Biochemist: The target is nucleoside diphosphate kinase from Bacillota: MERTLVLIKPDGVRRKLIGKIISFYEKKNLNIIALKMLRVNRELAEEHYSQHKGRQYFNELIEYITEGKLCAMVIEGRDAITIVRNINGNKDPKIAPMGSIRGIYASDTTKNLVHASDNMENAEKEIKIWFPEFEIC

The starting nanobody is: EVQLVESGGGLVQPGGSLRLSCAASGGTGRIAYMGWFRQAPGKEREFVAAIAMILGLTAYADSVKGRFTISADNSKNTAYLQMNSLKPEDTAVYYCAKFNEYGPDDWGQGTLVTVSS

Here is the predicted structure of the unmutated complex.
């Protein structure tokens, strides 16, 4: 059983897409084993994006995920890391499949609604960053 | 590092068909998306098609919709591109790619497709 970290970013929350997005994961029989809503402070944002420090776009990433409330969750299931990434779709709307979250809800904005861990190593690290309380079912 | 090996290119007449394969090996973890880009002489690489390797969701460039079909065999880490109703403007080197969240990040060496009478 794999675990992955998923964020519904502030634009997804602002656009009232929380329920619609969660339903994509549950339709694939994935388990939501932790879920919270929070406003992300700069310290948490910088820890999450620490591999991007020094990059030209780093401050834009921090400003984006701290601009409002977001939902963080841990999703569990067989092949969950890959299945969640399939569900989310590619960041580029031109290559995002029409059945994916980004393909369906794509807009002219540069903001991309969701985050998911890209591999097992980063999933483990990101889960500890966002859910340090260890209360995962 | 993932190794991507394309096959199935060749010379075909207009209106003909070809099937490309791309097998991935050597990496760690499951590949989320695979697909093809193509590059005609003197032009930039352009997106052709992509597939979600487990769920089978697909995306196509407008220029190939209805003529090309991408499919996957996830158990073999292999993607296939069925190219029908080929036109001279489809002539290009076709590159298989593995996608990360930011776009294509590993590439095959390419296979030449030539469509001419």
């Amino acid at each position: 059983m794999e675990r992955t970290l998923v964020l519904i970013k502030p634009d997804g929350v602002r656009r009232k897409l929380i329920g619609k997005i969660i339903s994509f994961y549950e339709k694939k029989n994935l388990n939501i084993i932790a879920l919270k809503m929070l406003r992300v402070n700069r310290e948490l944002a910088e820890e999450h994006y620490s591999q991007h420090k020094g990059r030209q776009y780093f401050n834009e990433l921090i400003e984006y995920i701290t601009e409002g409330k977001l939902c963080a969750m841990v999703i569990e299931g067989r092949d969950a890391i890959t299945i969640v990434r399939n569900i989310n779709g590619n960041k580029d709307p031109k290559i995002a499949p029409m059945g994916s979250i980004r393909g369906i809800y794509a807009s002219d904005t540069t903001k991309n609604l969701v985050h998911a861990s890209d591999n097992m190593e980063n999933a483990e690290k990101e889960i500890k960053i966002w859910f340090p309380e260890f209360e995962i079912c | 590092e993932v190794q991507l090996v394309e096959s199935g290119g060749g010379l075909v007449q207009p209106g003909g068909s070809l099937r490309l394969s791309c097998a991935a090996s050597g990496g760690t973890g499951r590949i989320a998306y695979m697909g093809w880009f193509r590059q005609a002489p003197g032009k930039e690489r352009e997106f052709v098609a992509a597939i979600a390797m487990i769920l089978g969701l697909t995306a196509y460039a407008d220029s190939v919709k209805g003529r090309f079909t991408i499919s996957a065999d996830n158990s073999k880490n292999t993607a296939y591109l069925q190219m029908n109703s080929l036109k001279p403007e489809d002539t290009a080197v076709y590159y298989c790619a593995k996608f990360n969240e930011y776009g294509p990040d590993d590439w095959g060496q390419g296979t030449l497709v030539t469509v001419s009478s």

All structures and binding effects here come from computation, not measurement.

If we introduce L57M in the binder's CDR2, should we expect an improvement?

Structural biologist: No, expect no meaningful change. Leucine lies against target P97, G99 and S100. Methionine, similarly hydrophobic, keeps those contacts and also reaches target N86, to no evident benefit. We keep the starting design.

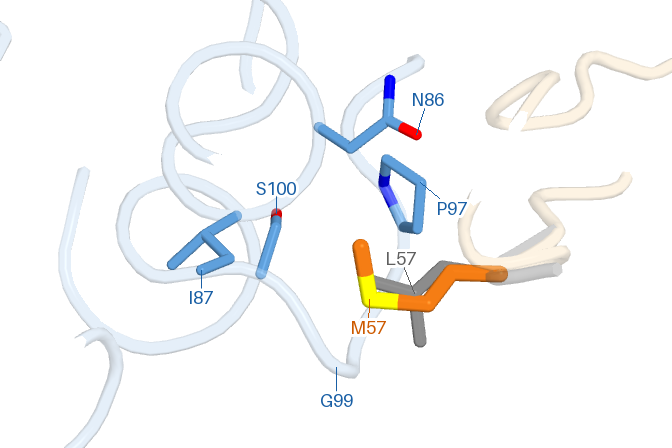
L57M near target N86, P97, G99 and S100, with the old side chain gray, the new one orange and target residues blue. Each close-up shows one of several predicted models, with close polar atoms joined by dashes; the discussion ignores those that don't recur across predictions.

Biochemist: With A32L in CDR1 and Y102L in CDR3, would you predict a stronger or weaker binder?

Structural biologist: Much weaker. Binder A32 sits against target R85 and hydrogen-bonds through its backbone to target N86, while binder Y102 rests on target K91. The mutant has no reliable placement. Leucine may crowd the alanine's spot, but either mutation could be responsible.

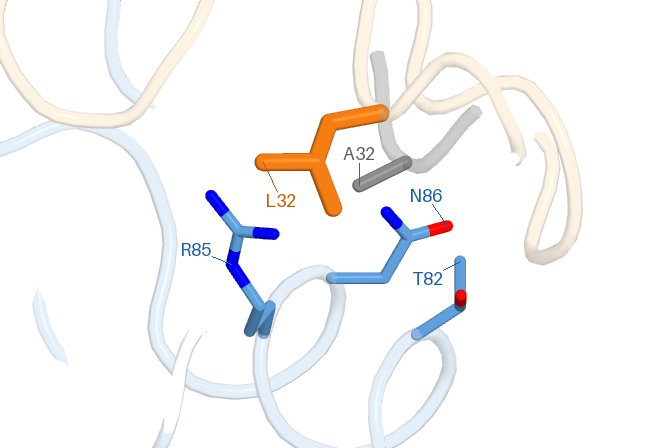
A32L beside target T82, R85 and N86.

Biochemist: Is the CDR2 mutant I54R a predicted improvement or a regression?

Structural biologist: A large regression. The isoleucine lies across target D79, T82 and I83, with its backbone bonded to target N86. With arginine, no convincing complex emerges. A long, charged side chain probably suits this helix surface poorly, despite the nearby aspartate.

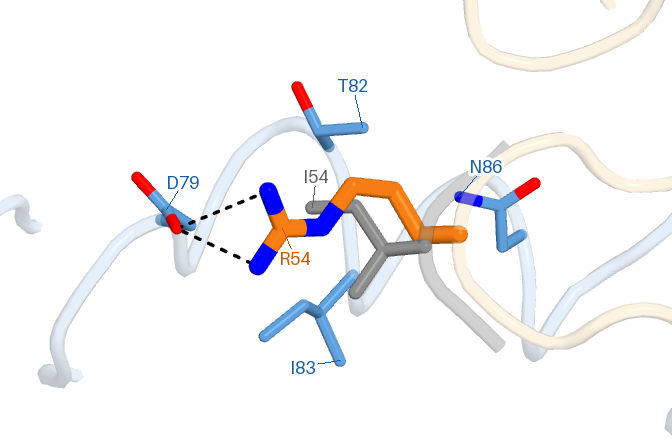
I54R with target D79, T82, I83 and N86.

Biochemist: Is predicted binding impaired by T28S and Y33F in CDR1?

Structural biologist: No, it's preserved. Binder position 28 makes no steady contact either way. Phenylalanine gives up the tyrosine's hydrogen bond to the target N86 backbone, but still meets target N86, G89 and P97 and adds R85 and N90. Binder T58 gains a backbone hydrogen bond with target M98. The hydroxyl looks dispensable, though the pair isn't kept.

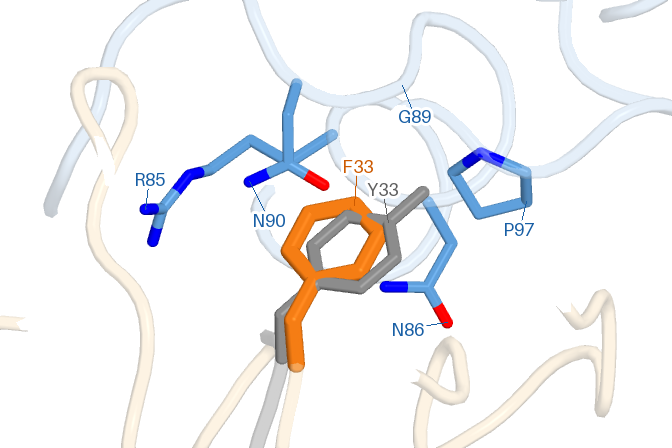
Y33F among target R85, N86, G89, N90 and P97.

Biochemist: Can a mutant with I31K in CDR1 and Y102N in CDR3 out-bind the best design so far?

Structural biologist: No, it's predicted to fall far short. Binder I31 only grazes target T82, and binder Y102 leans on target K91. The mutant can't be placed with confidence. Losing the ring against the lysine may matter, but so may the added charge.

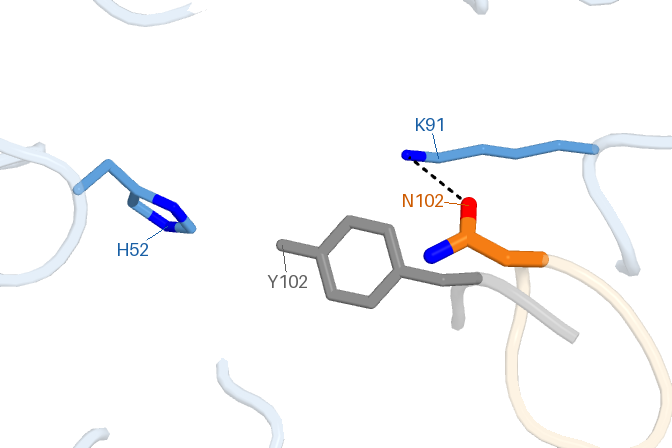
Y102N near target H52 and K91.

Biochemist: Do M53E in CDR2 and E101T in CDR3 give better affinity?

Structural biologist: No, far poorer predicted affinity. Binder M53 just brushes target N86, whereas binder E101 contacts target K91 and forms a salt bridge with target R102. The mutant finds no clear binding mode. Threonine can't supply that charge pairing, a plausible cause, though M53E may contribute.

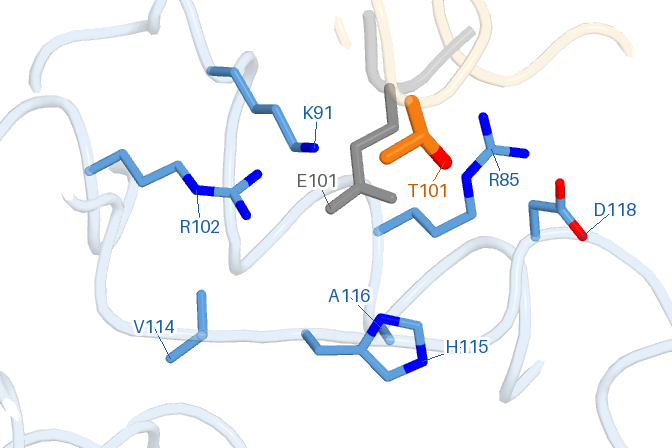
E101T, overlaid on the earlier design's pose, near target R85, K91 and R102.

Biochemist: If we introduce A52N in CDR2, should we expect the binder to improve?

Structural biologist: No, expect a steep decline. The alanine's methyl group touches target N86, and with asparagine the binder's position becomes uncertain. There is probably little room here, since target N86 also hydrogen-bonds to the backbone of binder A32, I54 and L55.

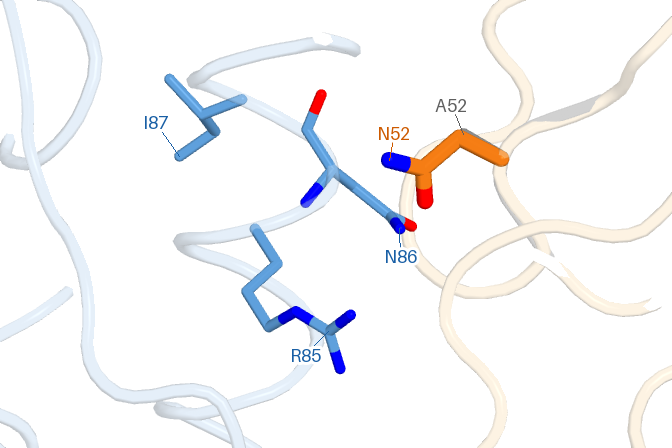
A52N, overlaid on the earlier design's pose, beside target R85, N86 and I87.

Biochemist: With L55M and T58A in CDR2, would you call the result stronger or weaker?

Structural biologist: Much weaker, by prediction. Binder L55 nestles among target K28, I83, N86 and I87, while binder T58 only skims target P97 and M98. No dependable complex results. Flexible methionine may fill that patch less well than branched leucine, but the mutations aren't separated.

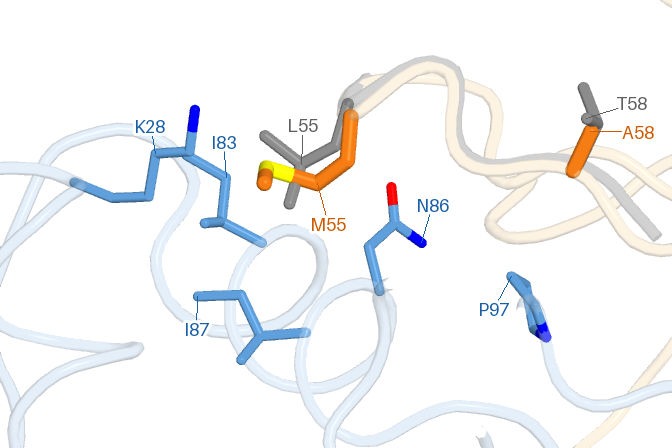
L55M and T58A with target K28, I83, N86, I87 and P97.

Biochemist: Is I54N with T58R, in the same loop, an improvement or a regression?

Structural biologist: A large predicted regression. Polar asparagine replaces the isoleucine that covers target T82 and I83, arginine adds bulk and charge near target P97, and the binder has no settled placement. Alongside I54R, this suggests position 54 needs a hydrophobic side chain, although T58R could also hurt.

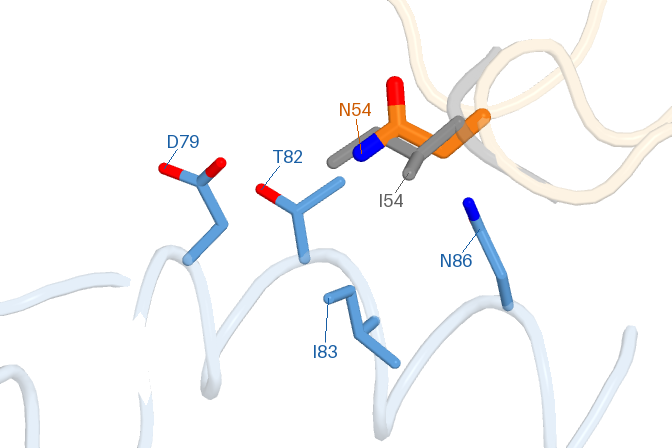
I54N beside target D79, T82, I83 and N86.

Biochemist: Is binding impaired by R30Y in CDR1?

Structural biologist: Not at all; it's predicted to be enhanced. Arginine forms a salt bridge with target D79 and touches T82. Tyrosine instead lies against target I81, N119 and M120, and its backbone hydrogen-bonds to target R85. Covering that partly hydrophobic patch with a ring apparently outweighs the salt bridge. R30Y is carried forward.

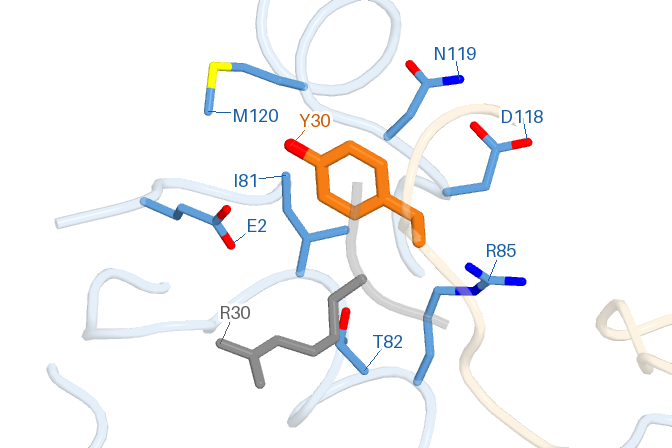
R30Y among target I81, T82, R85, N119 and M120.

Biochemist: Can adding A52L and T58V in CDR2 beat that design?

Structural biologist: No, modelled binding falls far short. Binder A52 is tucked against target N86, binder T58 hardly engages the target, and the mutant yields no trustworthy arrangement. As with A52N, crowding at position 52 seems likely, though valine's share is unknown.

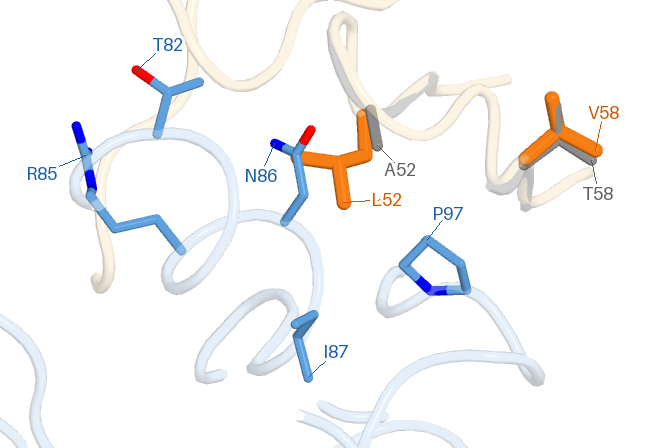
A52L and T58V, overlaid on the earlier design's pose, near target R85, N86 and P97.

Biochemist: Does Y33F, without T28S, give better affinity than the best design so far?

Structural biologist: Yes, better predicted affinity. The ring loses its hydrogen bond to target N86 but stays against N86 and G89, exchanging target P97 for R85 and M98. Binder T28 now reaches target N119, and framework F37 and F47 meet target K94. Meanwhile, binder Y30 loses its backbone bond to target R85, and binder L55 and L57 leave target I87 and P97, respectively.

Removing the hydroxyl seems to let the interface resettle. The earlier tie included T28S and lacked R30Y, so context appears to matter. Y33F is kept.

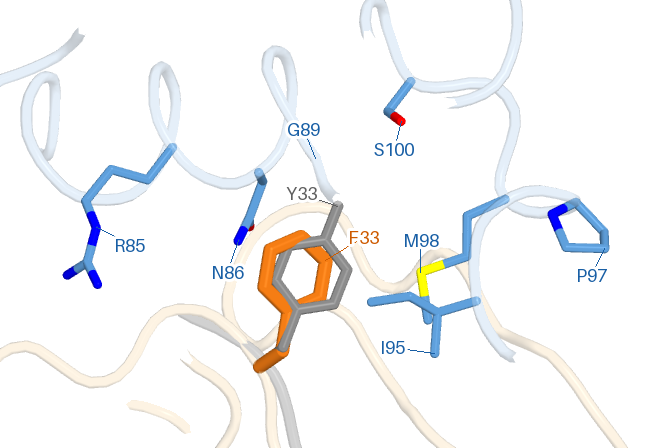
Y33F with target R85, N86, G89, P97 and M98.

Biochemist: If we introduce T58M in CDR2, should we expect an improvement?

Structural biologist: No, expect a decline. Either side chain makes only glancing contact around target M98. Binder F33 and L57 regain target P97, and binder L55 regains target I87, but binder T28, F33 and F37 lose target N119, M98 and K94, respectively. The local contacts explain little; the mutation may partly undo the previous rearrangement.

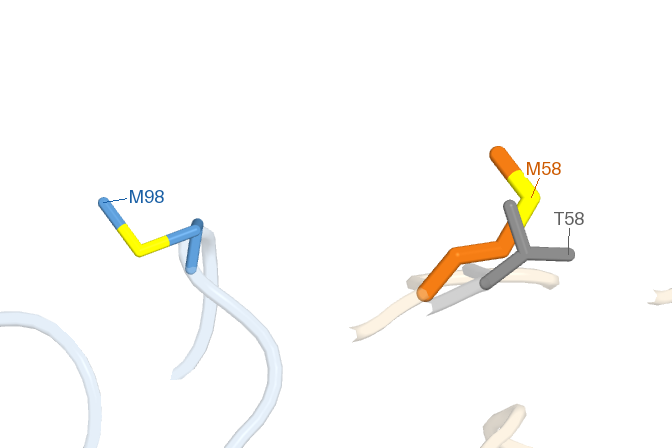
T58M beside target M98.

Biochemist: With Y30I and F33W in CDR1, would you predict a stronger or weaker binder?

Structural biologist: Much weaker. Binder Y30, which by now hydrogen-bonds to target E2, covers target I81, N119 and M120; isoleucine reaches only target T82. Tryptophan keeps target R85 and G89 but loses N86 and M98. Gains elsewhere, including a salt bridge from binder E101 to target R85, don't compensate. One side chain may be too short, the other too bulky, or both.

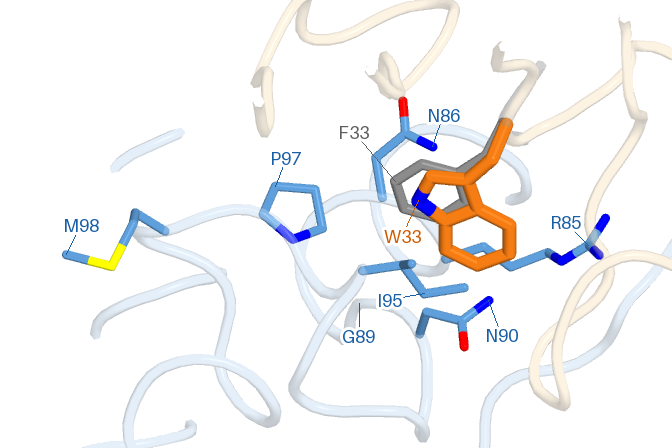
F33W among target R85, N86, G89 and M98.

Biochemist: Is L57M in CDR2 with E101D in CDR3 an improvement or a regression?

Structural biologist: A predicted improvement. Methionine keeps leucine's contact with target M98 and adds N86. Binder E101 at this stage makes only a backbone hydrogen bond to target N90. Aspartate retains it and also sits against target R102 in a salt bridge, so the shorter acid may position its charge better. L57M alone was neutral, but in a different background, so neither gets sole credit. Both are carried forward.

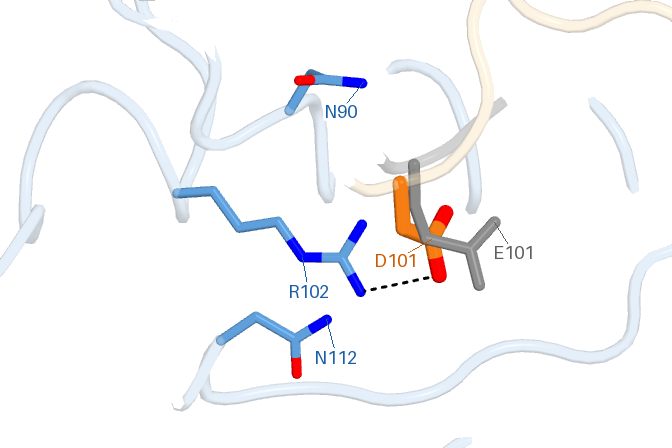
E101D with target N90, R102 and N112.

Biochemist: Is predicted binding impaired by A50P in CDR2?

Structural biologist: Yes, severely. Alanine lightly touches target I95 and M98, and proline only I95. Binder F33 and M57 shift from target M98 toward P97, and binder T28 loses target N119. Proline restricts the backbone and lacks an amide hydrogen, so it may distort the strand supporting CDR2.

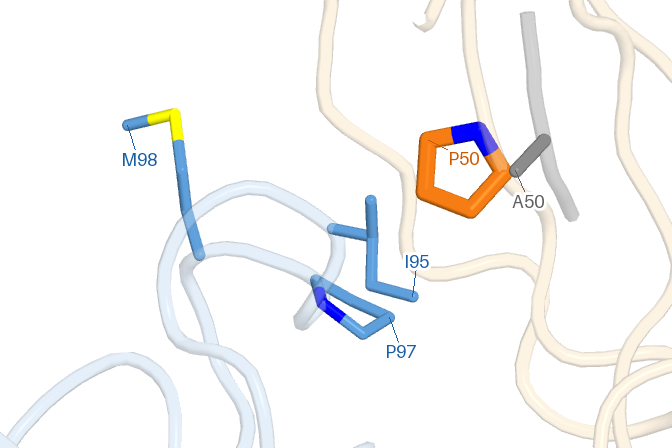
A50P near target I95, P97 and M98.

Biochemist: Can a mutant with L55I in CDR2 and Y102F in CDR3 out-bind the best design so far?

Structural biologist: No, it's predicted to fall short. Isoleucine keeps leucine's contacts and adds target I87, though binder M57 loses target N86. Binder Y102 now rests on target N112 and hydrogen-bonds to it; phenylalanine lies against target K91 instead. The missing hydroxyl is a reasonable suspect, but altered branching at position 55 could matter too.

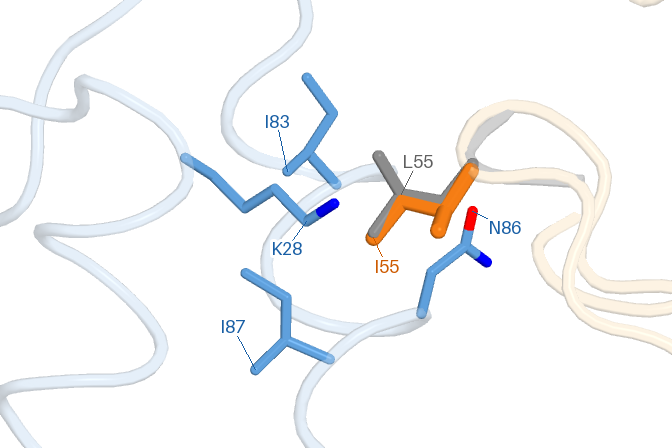
L55I among target K28, I83, N86 and I87.

Biochemist: Do L55D in CDR2 and G103T in CDR3 give better affinity?

Structural biologist: No, far poorer computed affinity. Binder L55 contacts target K28, I83 and N86, while binder G103 just grazes target N90 and D92. The mutant has no credible docked position. Burying a charge beside target I83 is probably costly, and threonine may also strain a loop where glycine fits.

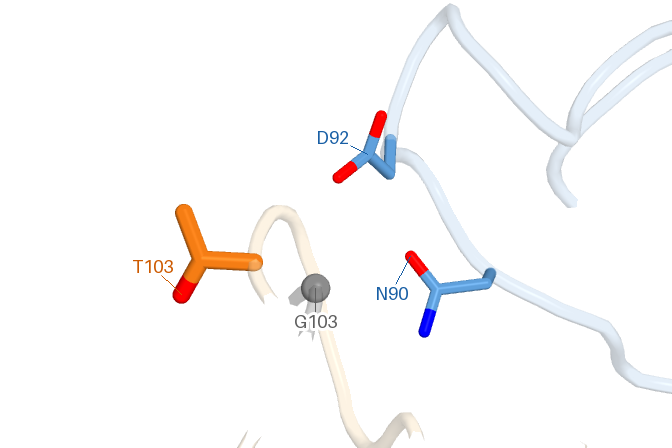
G103T, overlaid on the earlier design's pose, near target N90 and D92.

Biochemist: Which design comes out best overall?

Structural biologist: The one carrying R30Y, Y33F, L57M and E101D. It is predicted to bind far better than the start, with a confidently modelled interface. Its sequence is: EVQLVESGGGLVQPGGSLRLSCAASGGTGYIAFMGWFRQAPGKEREFVAAIAMILGMTAYADSVKGRFTISADNSKNTAYLQMNSLKPEDTAVYYCAKFNDYGPDDWGQGTLVTVSS

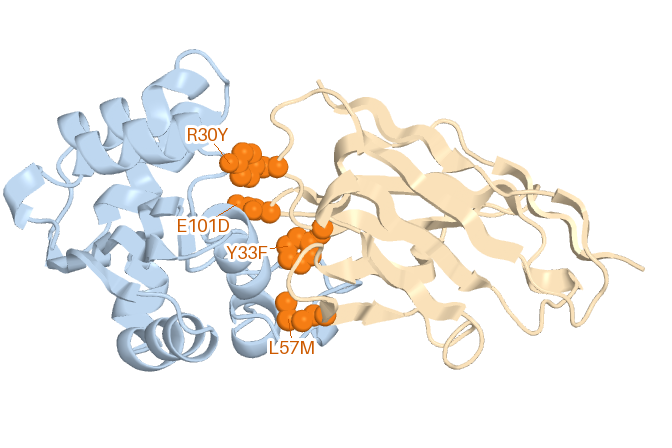
The final complex, with the target pale blue, the binder pale orange and the side chains that differ from the start as orange spheres.

Biochemist: So what does this target want from a binder?

Structural biologist: The predictions favor a close, largely hydrophobic fit around the helix bearing target N86, which hydrogen-bonds to the binder backbone at positions 32, 54 and 55. That fit uses small alanines at binder 32 and 52, isoleucine at 54, leucine at 55 and phenylalanine at 33.

Around this core, they favor binder Y30 on target I81, N119 and M120, and the pairing of binder M57 on target N86 and M98 with binder D101 against target R102. Binder Y102 supplies a hydrogen bond to target N112, while binder F37, F47 and F99 cover the target's K94 and I95.

They disfavor enlarging binder position 52, arginine at 54, proline at 50 and methionine at 58. Polar replacements at 54 or 55, tryptophan at 33, and losing the acid at 101 or the tyrosine at 102 also look unfavorable, though that evidence comes only from paired mutations.